# Substitutions in a minibinder against bacterial nuclear protein SET

The target is a bacterial protein annotated as nuclear protein SET, possibly a single domain of it.

Target sequence: MNHESIEIKASSHGLGVFAKKIFVKNEQILHYAGAVISSGSAQEVDEADHCLQIGPNIFLGPSGEADDYLNHSCEPNSAVIINGQNATLIALRKIIPDEEIVNDYSLTVDEAGWTMRCTCDSSKCRGTIKSFRELPKDWQAHYKAMGIVPKFILENTPPRSIP

Starting binder: MSIEELIEELYRLIKEKQEIGIGHKFRMAVFLFRTLKQLEEKYRNKDGKESEEEIIKALKKIKEKLEE

This is the structural model for those sequences.
């Protein structure tokens, strides 16, 4: 699926989403178009291919649109903003034409013990993709200071012990 | 195979995907992992009204999806 401002094409990790214009910081890049699905039933499992977590048991399923092809980076240029059951992708900085649009998957995962090996090749790569709460504390603090941590994750973060 | 054995097998299959690190399937695996944990909780708690047959059906679909 191509749009006047973005396109899907080959990247080092299969398909990816690429800018066709300049996006400025905080500009909306796309809207996630998947149907709302709930975890916990057989009927929803068939829709599991490109789920985005938007709440404790609520996901956006596959859309068949560009949002399905957004890849991970530990050095993201975009972030997902969740409002209710709606999700949009915004630019975190200037993005130029032909730049791949990537986000940090850990910002939308609240699942204890979940991890997966990271292949993003960034110089800041963490080596693994983990749930937000299991990121190093300086990464958590950085993302919180940017105001890009979804509310459903912030509400479930356990209190920190003071050393 | 018992429900307990199927649940254990599914956790093993998910762990294999986590260790392989095939990032393009990351978001699918998160959904399936969450669903598996919910089904396990429903099975163990006995407070739910969901039939054992419905739980088995869902577990088998998770297995099919993981084996794709």
């Amino acid at each position: 699926m191509n749009h006047e401002s973005i396109e899907i094409k080959a990247s080092s990790h299969g398909l990816g989403v690429f800018a066709k214009k300049i996006f400025v910081k905080n500009e909306q890049i796309l809207h996630y178009a998947g149907a709302v699905i709930s975890s916990g039933s057989a009927q929803e499992v068939d829709e599991a291919d490109h789920c985005l977590q938007i709440g404790p048991n609520i996901f956006l399923g596959p859309s068949g649109e560009a949002d399905d092809y957004l890849n991970h980076s530990c050095e993201p240029n975009s972030a997902v903003i969740i409002n209710g059951q709606n999700a949009t992708l915004i630019a975190l900085r200037k993005i130029i034409p032909d730049e791949e649009i990537v986000n940090d998957y850990s910002l939308t995962v609240d699942e204890a013990g979940w991890t997966m090996r990271c292949t993003c090749d960034s110089s800041k790569c963490r080596g693994t993709i983990k749930s937000f709460r299991e990121l190093p504390k300086d990464w958590q603090a950085h993302y919180k200071a940017m105001g890009i941590v979804p509310k459903f994750i912030l509400e479930n973060t356990p209190p920190r012990s003071i050393p | 195979m018992s429900i307990e054995e199927l649940i254990e097998e599914l956790y093993r299959l998910i762990k294999e995907k986590q260790e392989i690190g095939i990032g393009h399937k990351f978001r699918m695996a998160v959904f399936l992992f969450r669903t598996l944990k919910q089904l396990e909780e429903k099975y163990r708690n006995k407070d739910g009204k969901e039939s054992e047959e419905e739980i088995i059906k869902a577990l088998k679909k998770i297995k099919e999806k993981l084996e794709e």

All structures and binding effects described here come from computation, and none is an experimental measurement.

## Candidate 1: p.Phe26Tyr

Binder Phe26, in helix 2, lies against target Tyr105, Val109, Trp114, Met116 and Ile129. Adding a hydroxyl is predicted to be neutral, and the starting design remains the incumbent, the best design so far. Tyrosine keeps Tyr105, Trp114 and Met116 but loses Val109 and Ile129, which suggests that this part of the packing is dispensable.

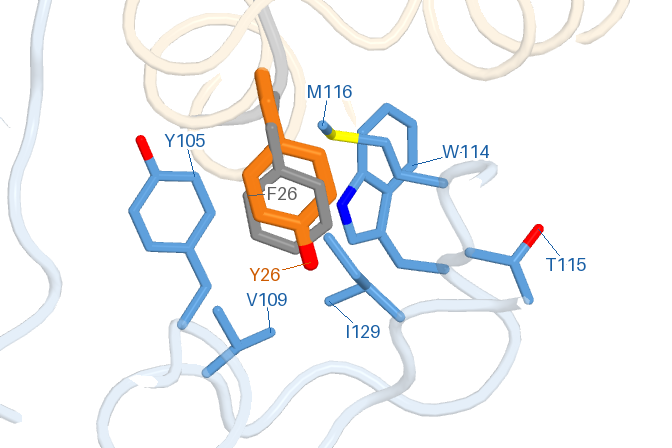
Close-up of p.Phe26Tyr with target Tyr105, Val109, Trp114, Met116 and Ile129, showing the old side chain in gray, the new one in orange and target residues in blue. These views use one predicted model apiece and draw its polar contacts as dashes; some don't hold up in repeat predictions, and the text doesn't count them.

## Candidate 2: p.Ala58Gln

In helix 3, binder Ala58 touches target Ala42. The candidate comes out level in the prediction and is not kept. Glutamine adds a hydrogen bond to the Ala42 backbone, but binder Thr35 loses its bond to target Gly40, so gain and loss may cancel.

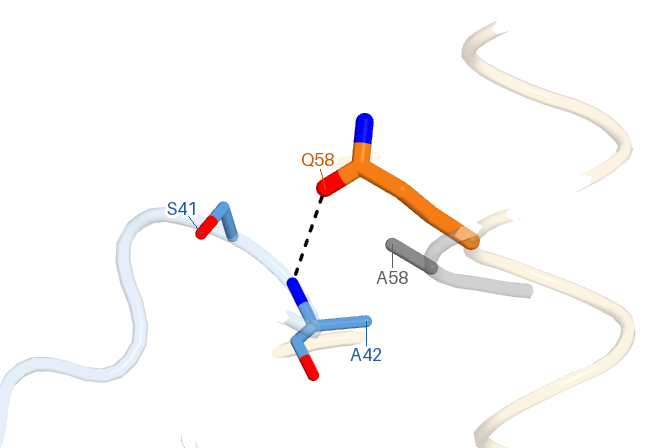
The p.Ala58Gln site with target Ser41 and Ala42.

## Candidate 3: p.Lys57Arg

The neighboring binder residue, Lys57, also rests against target Ala42. Predicted affinity holds steady, and lysine stays. Arginine preserves the charge while only grazing Ala42, so this contact probably contributes little.

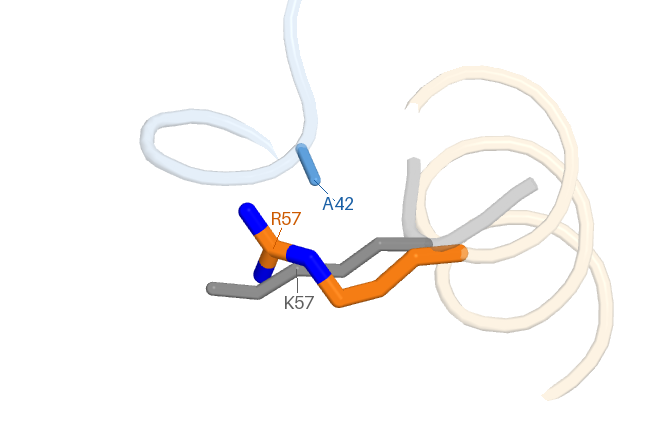
The p.Lys57Arg site with target Ala42.

## Candidate 4: p.Gln38Glu

Binder Gln38, in helix 2, hydrogen-bonds to target Ser39, Asn57 and the Gly40 backbone. The substitution is predicted to be neutral and is set aside. Glutamate retains the bonds to Ser39 and Asn57 but, lacking a donor group, gives up the one to Gly40, apparently at little cost.

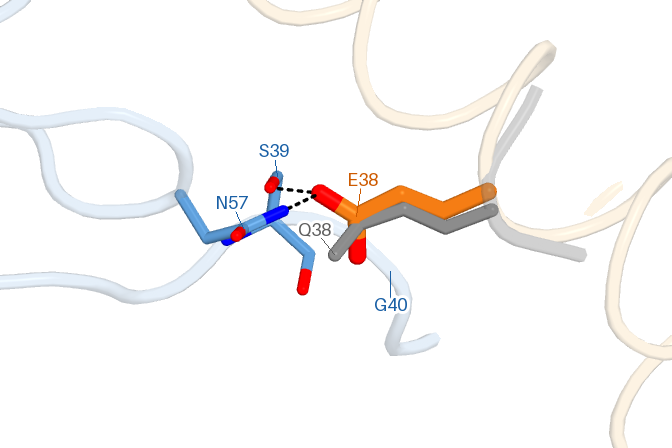
The p.Gln38Glu site with target Ser39, Gly40 and Asn57.

## Candidate 5: p.Phe26Ser/p.Ala58Thr

This pair replaces binder Phe26, in the hydrophobic patch around target Trp114 and Met116, and binder Ala58, beside target Ala42. It comes out ahead in the prediction and becomes the incumbent. Ser26 touches only Met116, while Thr58 reaches Ser41 as well as Ala42. Removing the ring may let helix 2 settle differently, or threonine may fit helix 3 more closely to the target. Neither substitution is tested alone, so the credit cannot be divided.

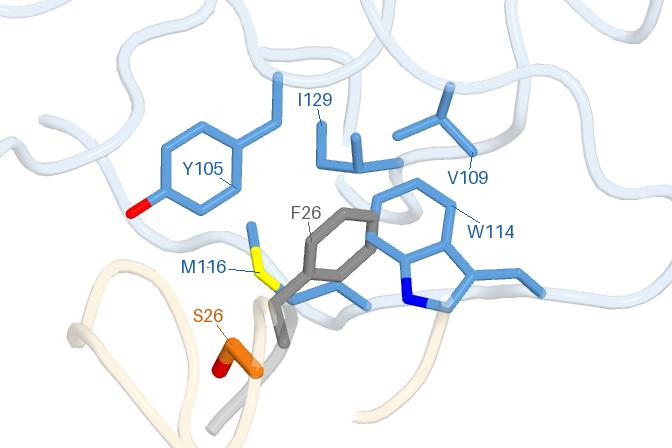
The p.Phe26Ser site with target Tyr105, Val109, Trp114, Met116 and Ile129.

## Candidate 6: p.His24Leu

Early in helix 2, binder His24 contacts target His50. With leucine, predicted affinity is essentially unchanged, and the incumbent stands. Leu24 finds no lasting partner, suggesting that the histidine contact is peripheral.

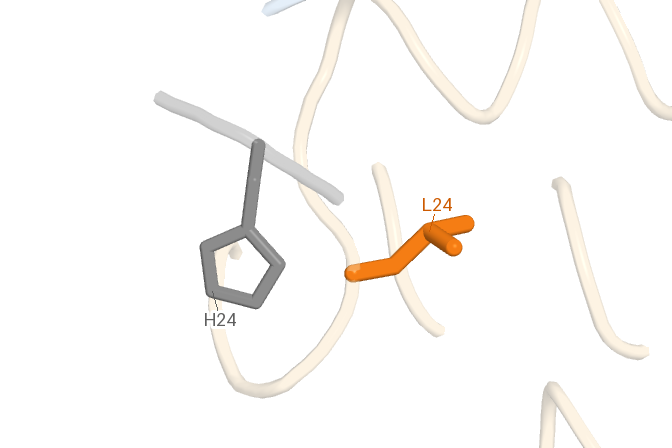
The p.His24Leu site, with the old binder laid onto the new pose and no target residue near enough to draw.

## Candidate 7: p.Arg34Ser

Binder Arg34, midway along helix 2, lies against target Ser39 and Phe59 and forms a salt bridge with Glu111. The substitution is predicted to be beneficial and is carried forward. Serine hydrogen-bonds to Ser39, Asn57 and Glu111 while still touching Phe59. A short hydroxyl side chain seems to fit among these polar groups better than a long, flexible one, even at the price of a salt bridge.

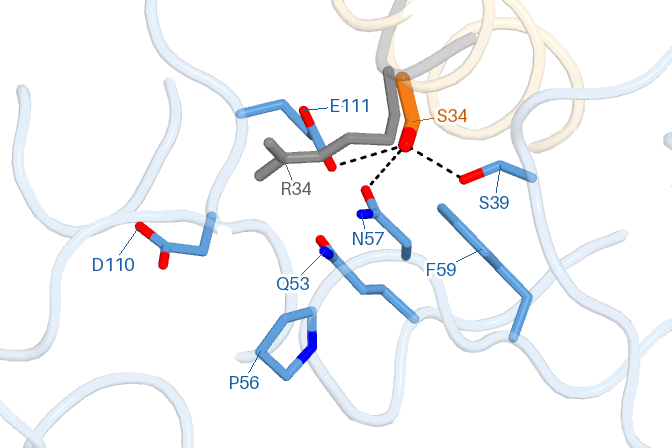
The p.Arg34Ser site with target Ser39, Asn57, Phe59 and Glu111.

## Candidate 8: p.Gln18Ile

From helix 1, binder Gln18 hydrogen-bonds to the backbone of target Thr115 and touches Met116. Predicted affinity falls, so glutamine stays. Isoleucine only brushes Met116 and Arg117, and binder Arg27 loses its bonds to the backbone of target His50 and Cys51. A nonpolar side chain cannot replace the amide's hydrogen bond, which probably accounts for part of the loss.

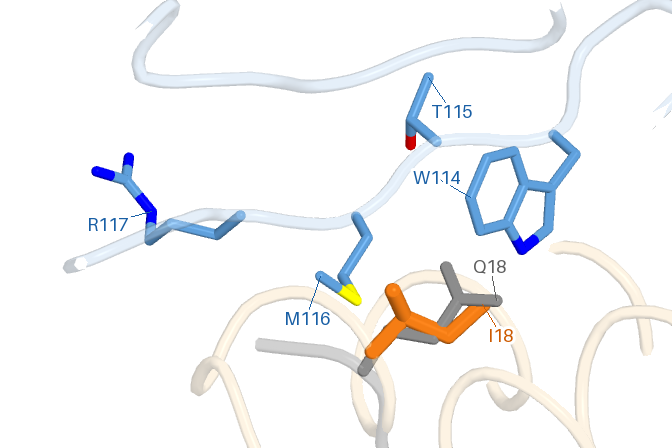
The p.Gln18Ile site with target Trp114, Thr115, Met116 and Arg117.

## Candidate 9: p.Phe31Gln

Binder Phe31, in helix 2, fills a pocket lined by target Ile37, Ser38, Ser39, Glu44, Ala48, Cys51 and Phe59. The candidate comes out far behind in the prediction and is dropped. Glutamine bonds to the Ser38 backbone but no longer reaches Ile37 or Glu44. That hydrogen bond appears to be a poor exchange for burying a broad aromatic ring.

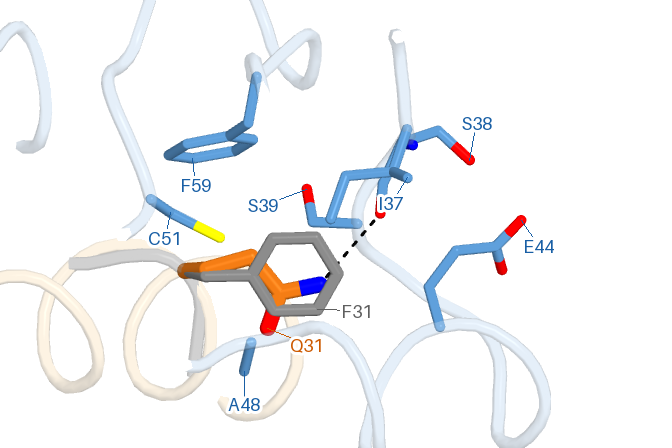
The p.Phe31Gln site with target Ile37, Ser38, Ser39, Glu44, Ala48, Cys51 and Phe59.

## Candidate 10: p.Ser34Asn

Binder Ser34 hydrogen-bonds to target Ser39, Asn57 and Glu111 and touches Phe59. Asparagine is predicted to be deleterious, and serine is retained. Asn34 has the same partners, so its own contacts do not explain the result. Since arginine also trails serine, limited room is a plausible cause.

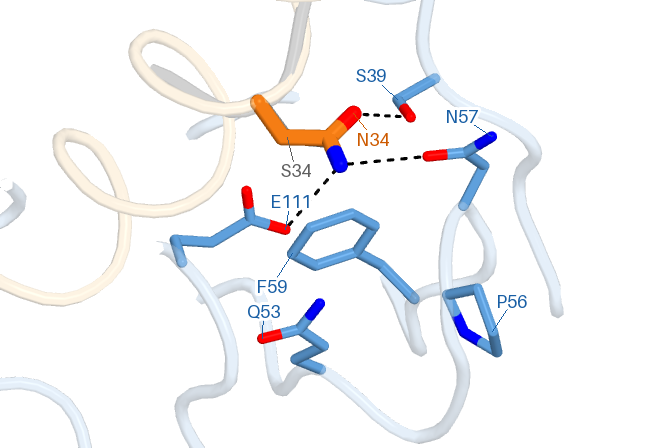
The p.Ser34Asn site with target Ser39, Asn57, Phe59 and Glu111.

## Candidate 11: p.Lys65Phe

Near the end of helix 3, binder Lys65 touches target Val45, bonds to the Asp46 backbone and forms a salt bridge with Asp49. Predicted affinity falls sharply, leaving the incumbent in place. Phenylalanine lies against Val45, Asp46, Ala48 and Asp49 without either polar interaction. The binder also shifts, and its residues 24, 26 and 27 lose contacts. A bulky, uncharged ring probably suits this acidic loop poorly.

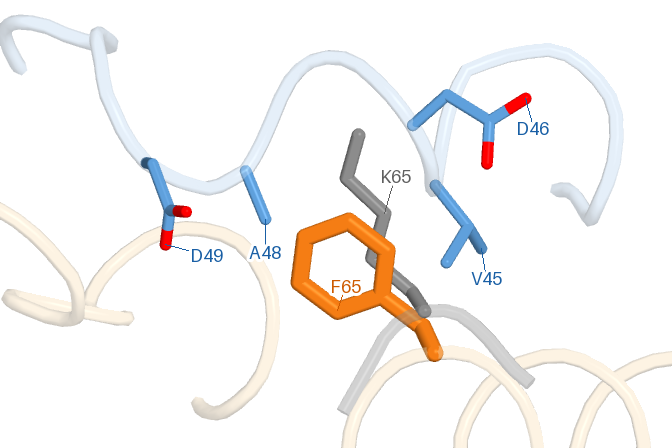
The p.Lys65Phe site with target Val45, Asp46, Ala48 and Asp49.

## Candidate 12: p.Gln18Glu/p.Lys61Ile/p.Ile62Val

Binder Gln18 bonds to the target Thr115 backbone and touches Met116. In helix 3, Lys61 contacts target Ala42 and Val45 and pairs with Asp46, while Ile62 grazes Val45. The combination comes out behind in the prediction and is discarded.

Glu18 bonds to the Thr115 side chain instead, and Ile61 and Val62 both touch Val45. The salt bridge to Asp46 disappears, as does that between binder Lys65 and target Asp49. Weaker charge pairing may contribute, but no single substitution can be blamed.

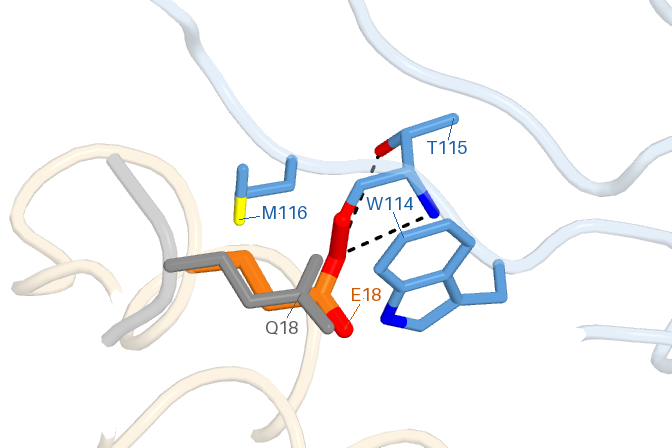
The p.Gln18Glu site with target Trp114, Thr115 and Met116.

## Candidate 13: p.Ile22Glu

Binder Ile22, in the loop before helix 2, makes only glancing contact with target His13. The change is predicted to be neutral and is not adopted. Glutamate has no persistent partner, consistent with a position at the margin of the interface.

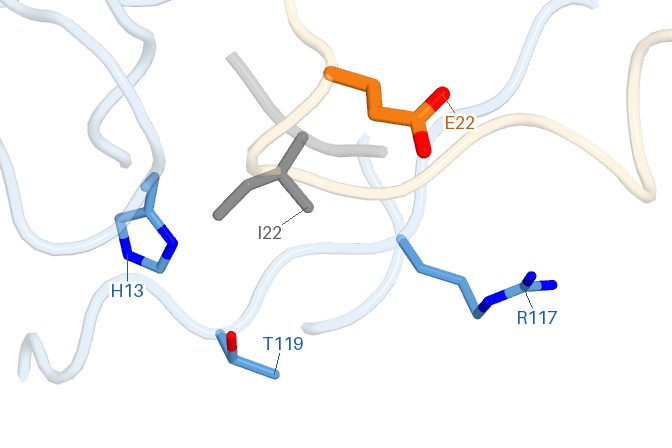
The p.Ile22Glu site with target His13, Arg117 and Thr119.

## Candidate 14: p.Lys25Ile

Binder Lys25, in helix 2, has no stable contact with the target. Predicted affinity rises, and this candidate becomes the incumbent. Ile25 also stays clear of the target, but nearby binder residues gain contacts: the Ser26 backbone bonds to target Trp114, Met28 touches Asp49, and Val30 touches Gln53. Ser34 loses its bond to Glu111. The benefit is presumably indirect, perhaps through the way helix 2 is seated.

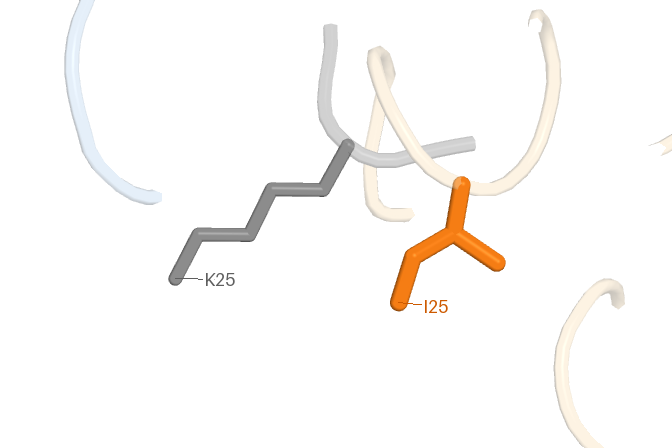
The p.Lys25Ile site, with no target residue near enough to draw.

## Candidate 15: p.Gly23Asn/p.Leu32Phe/p.Glu67Lys

In helix 2, binder Gly23 lightly brushes target Asn71 and Tyr105, and Leu32 grazes Val45 and Ala48. Binder Glu67, in helix 3, has no regular partner. Together the substitutions are predicted to be beneficial, and all are carried forward.

Asn23 touches target Met116 and bonds to the Arg117 backbone, Phe32 rests on Ala48, and Lys67 remains out of contact. Binder Gln18 gains bonds to target Gly113 and Thr115 while losing its backbone bond to Arg117, and Ser26 gains one to the Thr115 backbone. This richer network may explain the gain, though the individual contributions are unresolved.

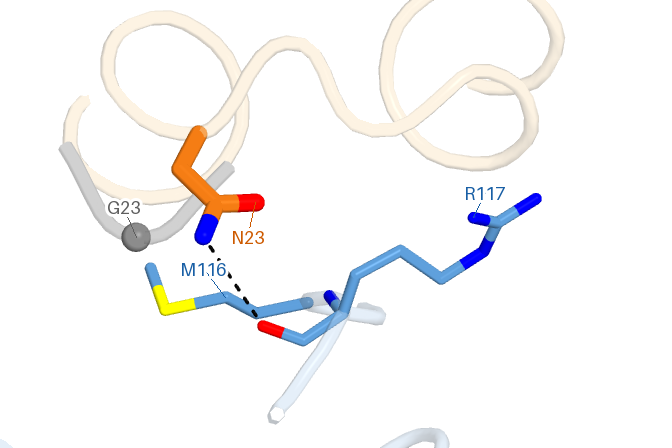
The p.Gly23Asn site with target Met116 and Arg117, the old binder laid onto the new pose.

## Candidate 16: p.Ser26Asp

Binder Ser26 now bonds through its backbone to target Trp114, bonds to the Thr115 backbone and touches Met116. Aspartate is predicted to be strongly deleterious and is rejected. Only the Met116 contact survives, and binder Gln18 loses interactions with target Gly113, Trp114 and Thr115. The site has accommodated uncharged residues both large and small, so the likely problem is a carboxylate beside hydrophobic groups and backbone carbonyls.

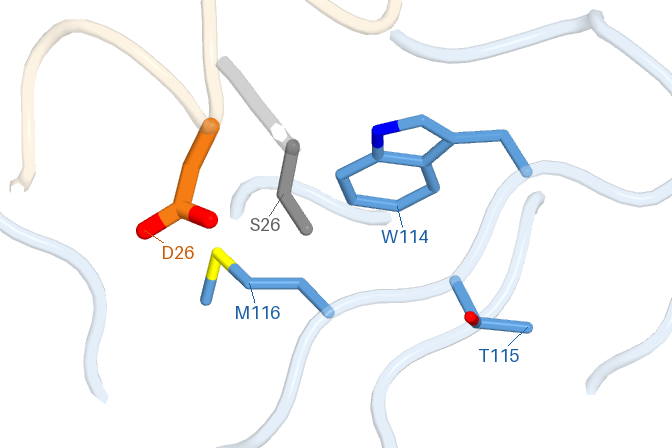
The p.Ser26Asp site with target Trp114, Thr115 and Met116.

## Candidate 17: p.Tyr11Trp/p.Ser26Met/p.Phe31Val

Binder Tyr11, in helix 1, touches target Ile162, Ser26 engages target Trp114 through Met116, and Phe31 occupies the pocket by target Ile37 and Phe59. The candidate falls far behind in the prediction, and the incumbent holds. Its placement on the target is too uncertain for new contacts to be read. Losing the Phe31 ring is a reasonable suspect given p.Phe31Gln, but either other substitution could contribute.

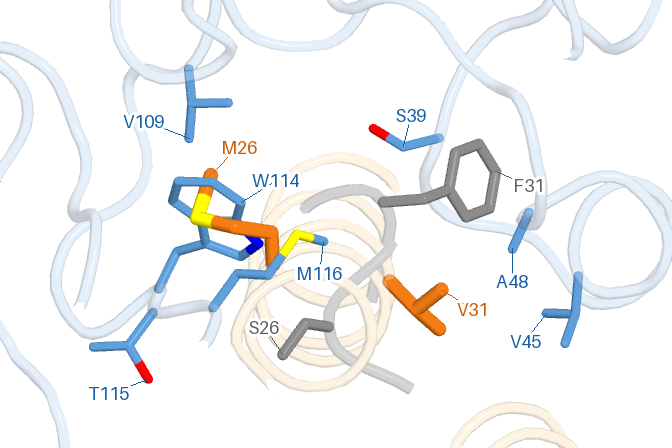
The p.Phe31Val and p.Ser26Met sites with target Ser39, Ala48, Trp114 and Met116, the variant laid onto the earlier design's pose.

## Candidate 18: p.Gln38Val

Binder Gln38 hydrogen-bonds to target Ser39 and Asn57 and touches Gly40. Predicted affinity stays about the same, so glutamine remains. Valine contacts Gly40 and Asn57 without any hydrogen bonds. Taken with p.Gln38Glu, this suggests that those bonds bring little net benefit.

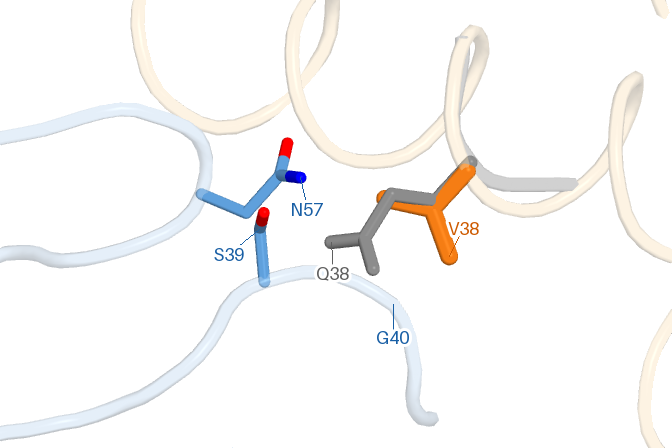
The p.Gln38Val site with target Ser39, Gly40 and Asn57.

## The final incumbent

The best design is candidate 15, which carries p.Gly23Asn/p.Lys25Ile/p.Phe26Ser/p.Leu32Phe/p.Arg34Ser/p.Ala58Thr/p.Glu67Lys. It comes out far ahead of the starting binder in the prediction, with a confidently modelled interface.

Final binder: MSIEELIEELYRLIKEKQEIGINHISRMAVFFFSTLKQLEEKYRNKDGKESEEEIIKTLKKIKEKLKE

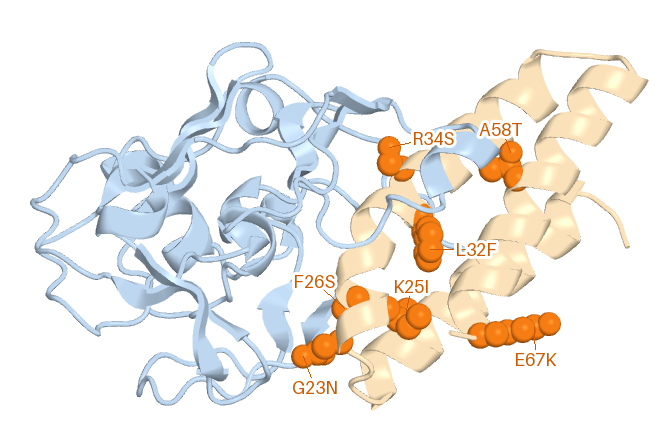
The whole final complex, with the target in pale blue, the binder in pale orange and side chains that differ from the start as orange spheres.

## What the predictions favor for this target

Helix 2 carries most of the modelled interface. The predictions favor an aromatic ring at binder position 31, in the pocket by target Ile37, Ala48 and Phe59, and a small hydroxyl at 34, beside target Ser39 and Asn57. Binder Val30 and Phe33 cover target Trp114, although neither is varied here.

Along target Gly113 to Arg117, the favored design uses uncharged hydrogen-bonding residues: binder Gln18, Asn23 and Ser26, the last two introduced only in combinations. Near target Asp46 and Asp49, it keeps binder Lys61, Lys65 and Arg27, with Lys65 touching only Val45 in the final model. Isoleucine is favored over lysine at binder position 25 despite making no lasting contact, while positions 22, 24, 38 and 57 tolerate the replacements tried.

The predictions argue against removing the ring at binder position 31, enlarging Ser34, or placing aspartate at 26, isoleucine at 18 or phenylalanine at 65.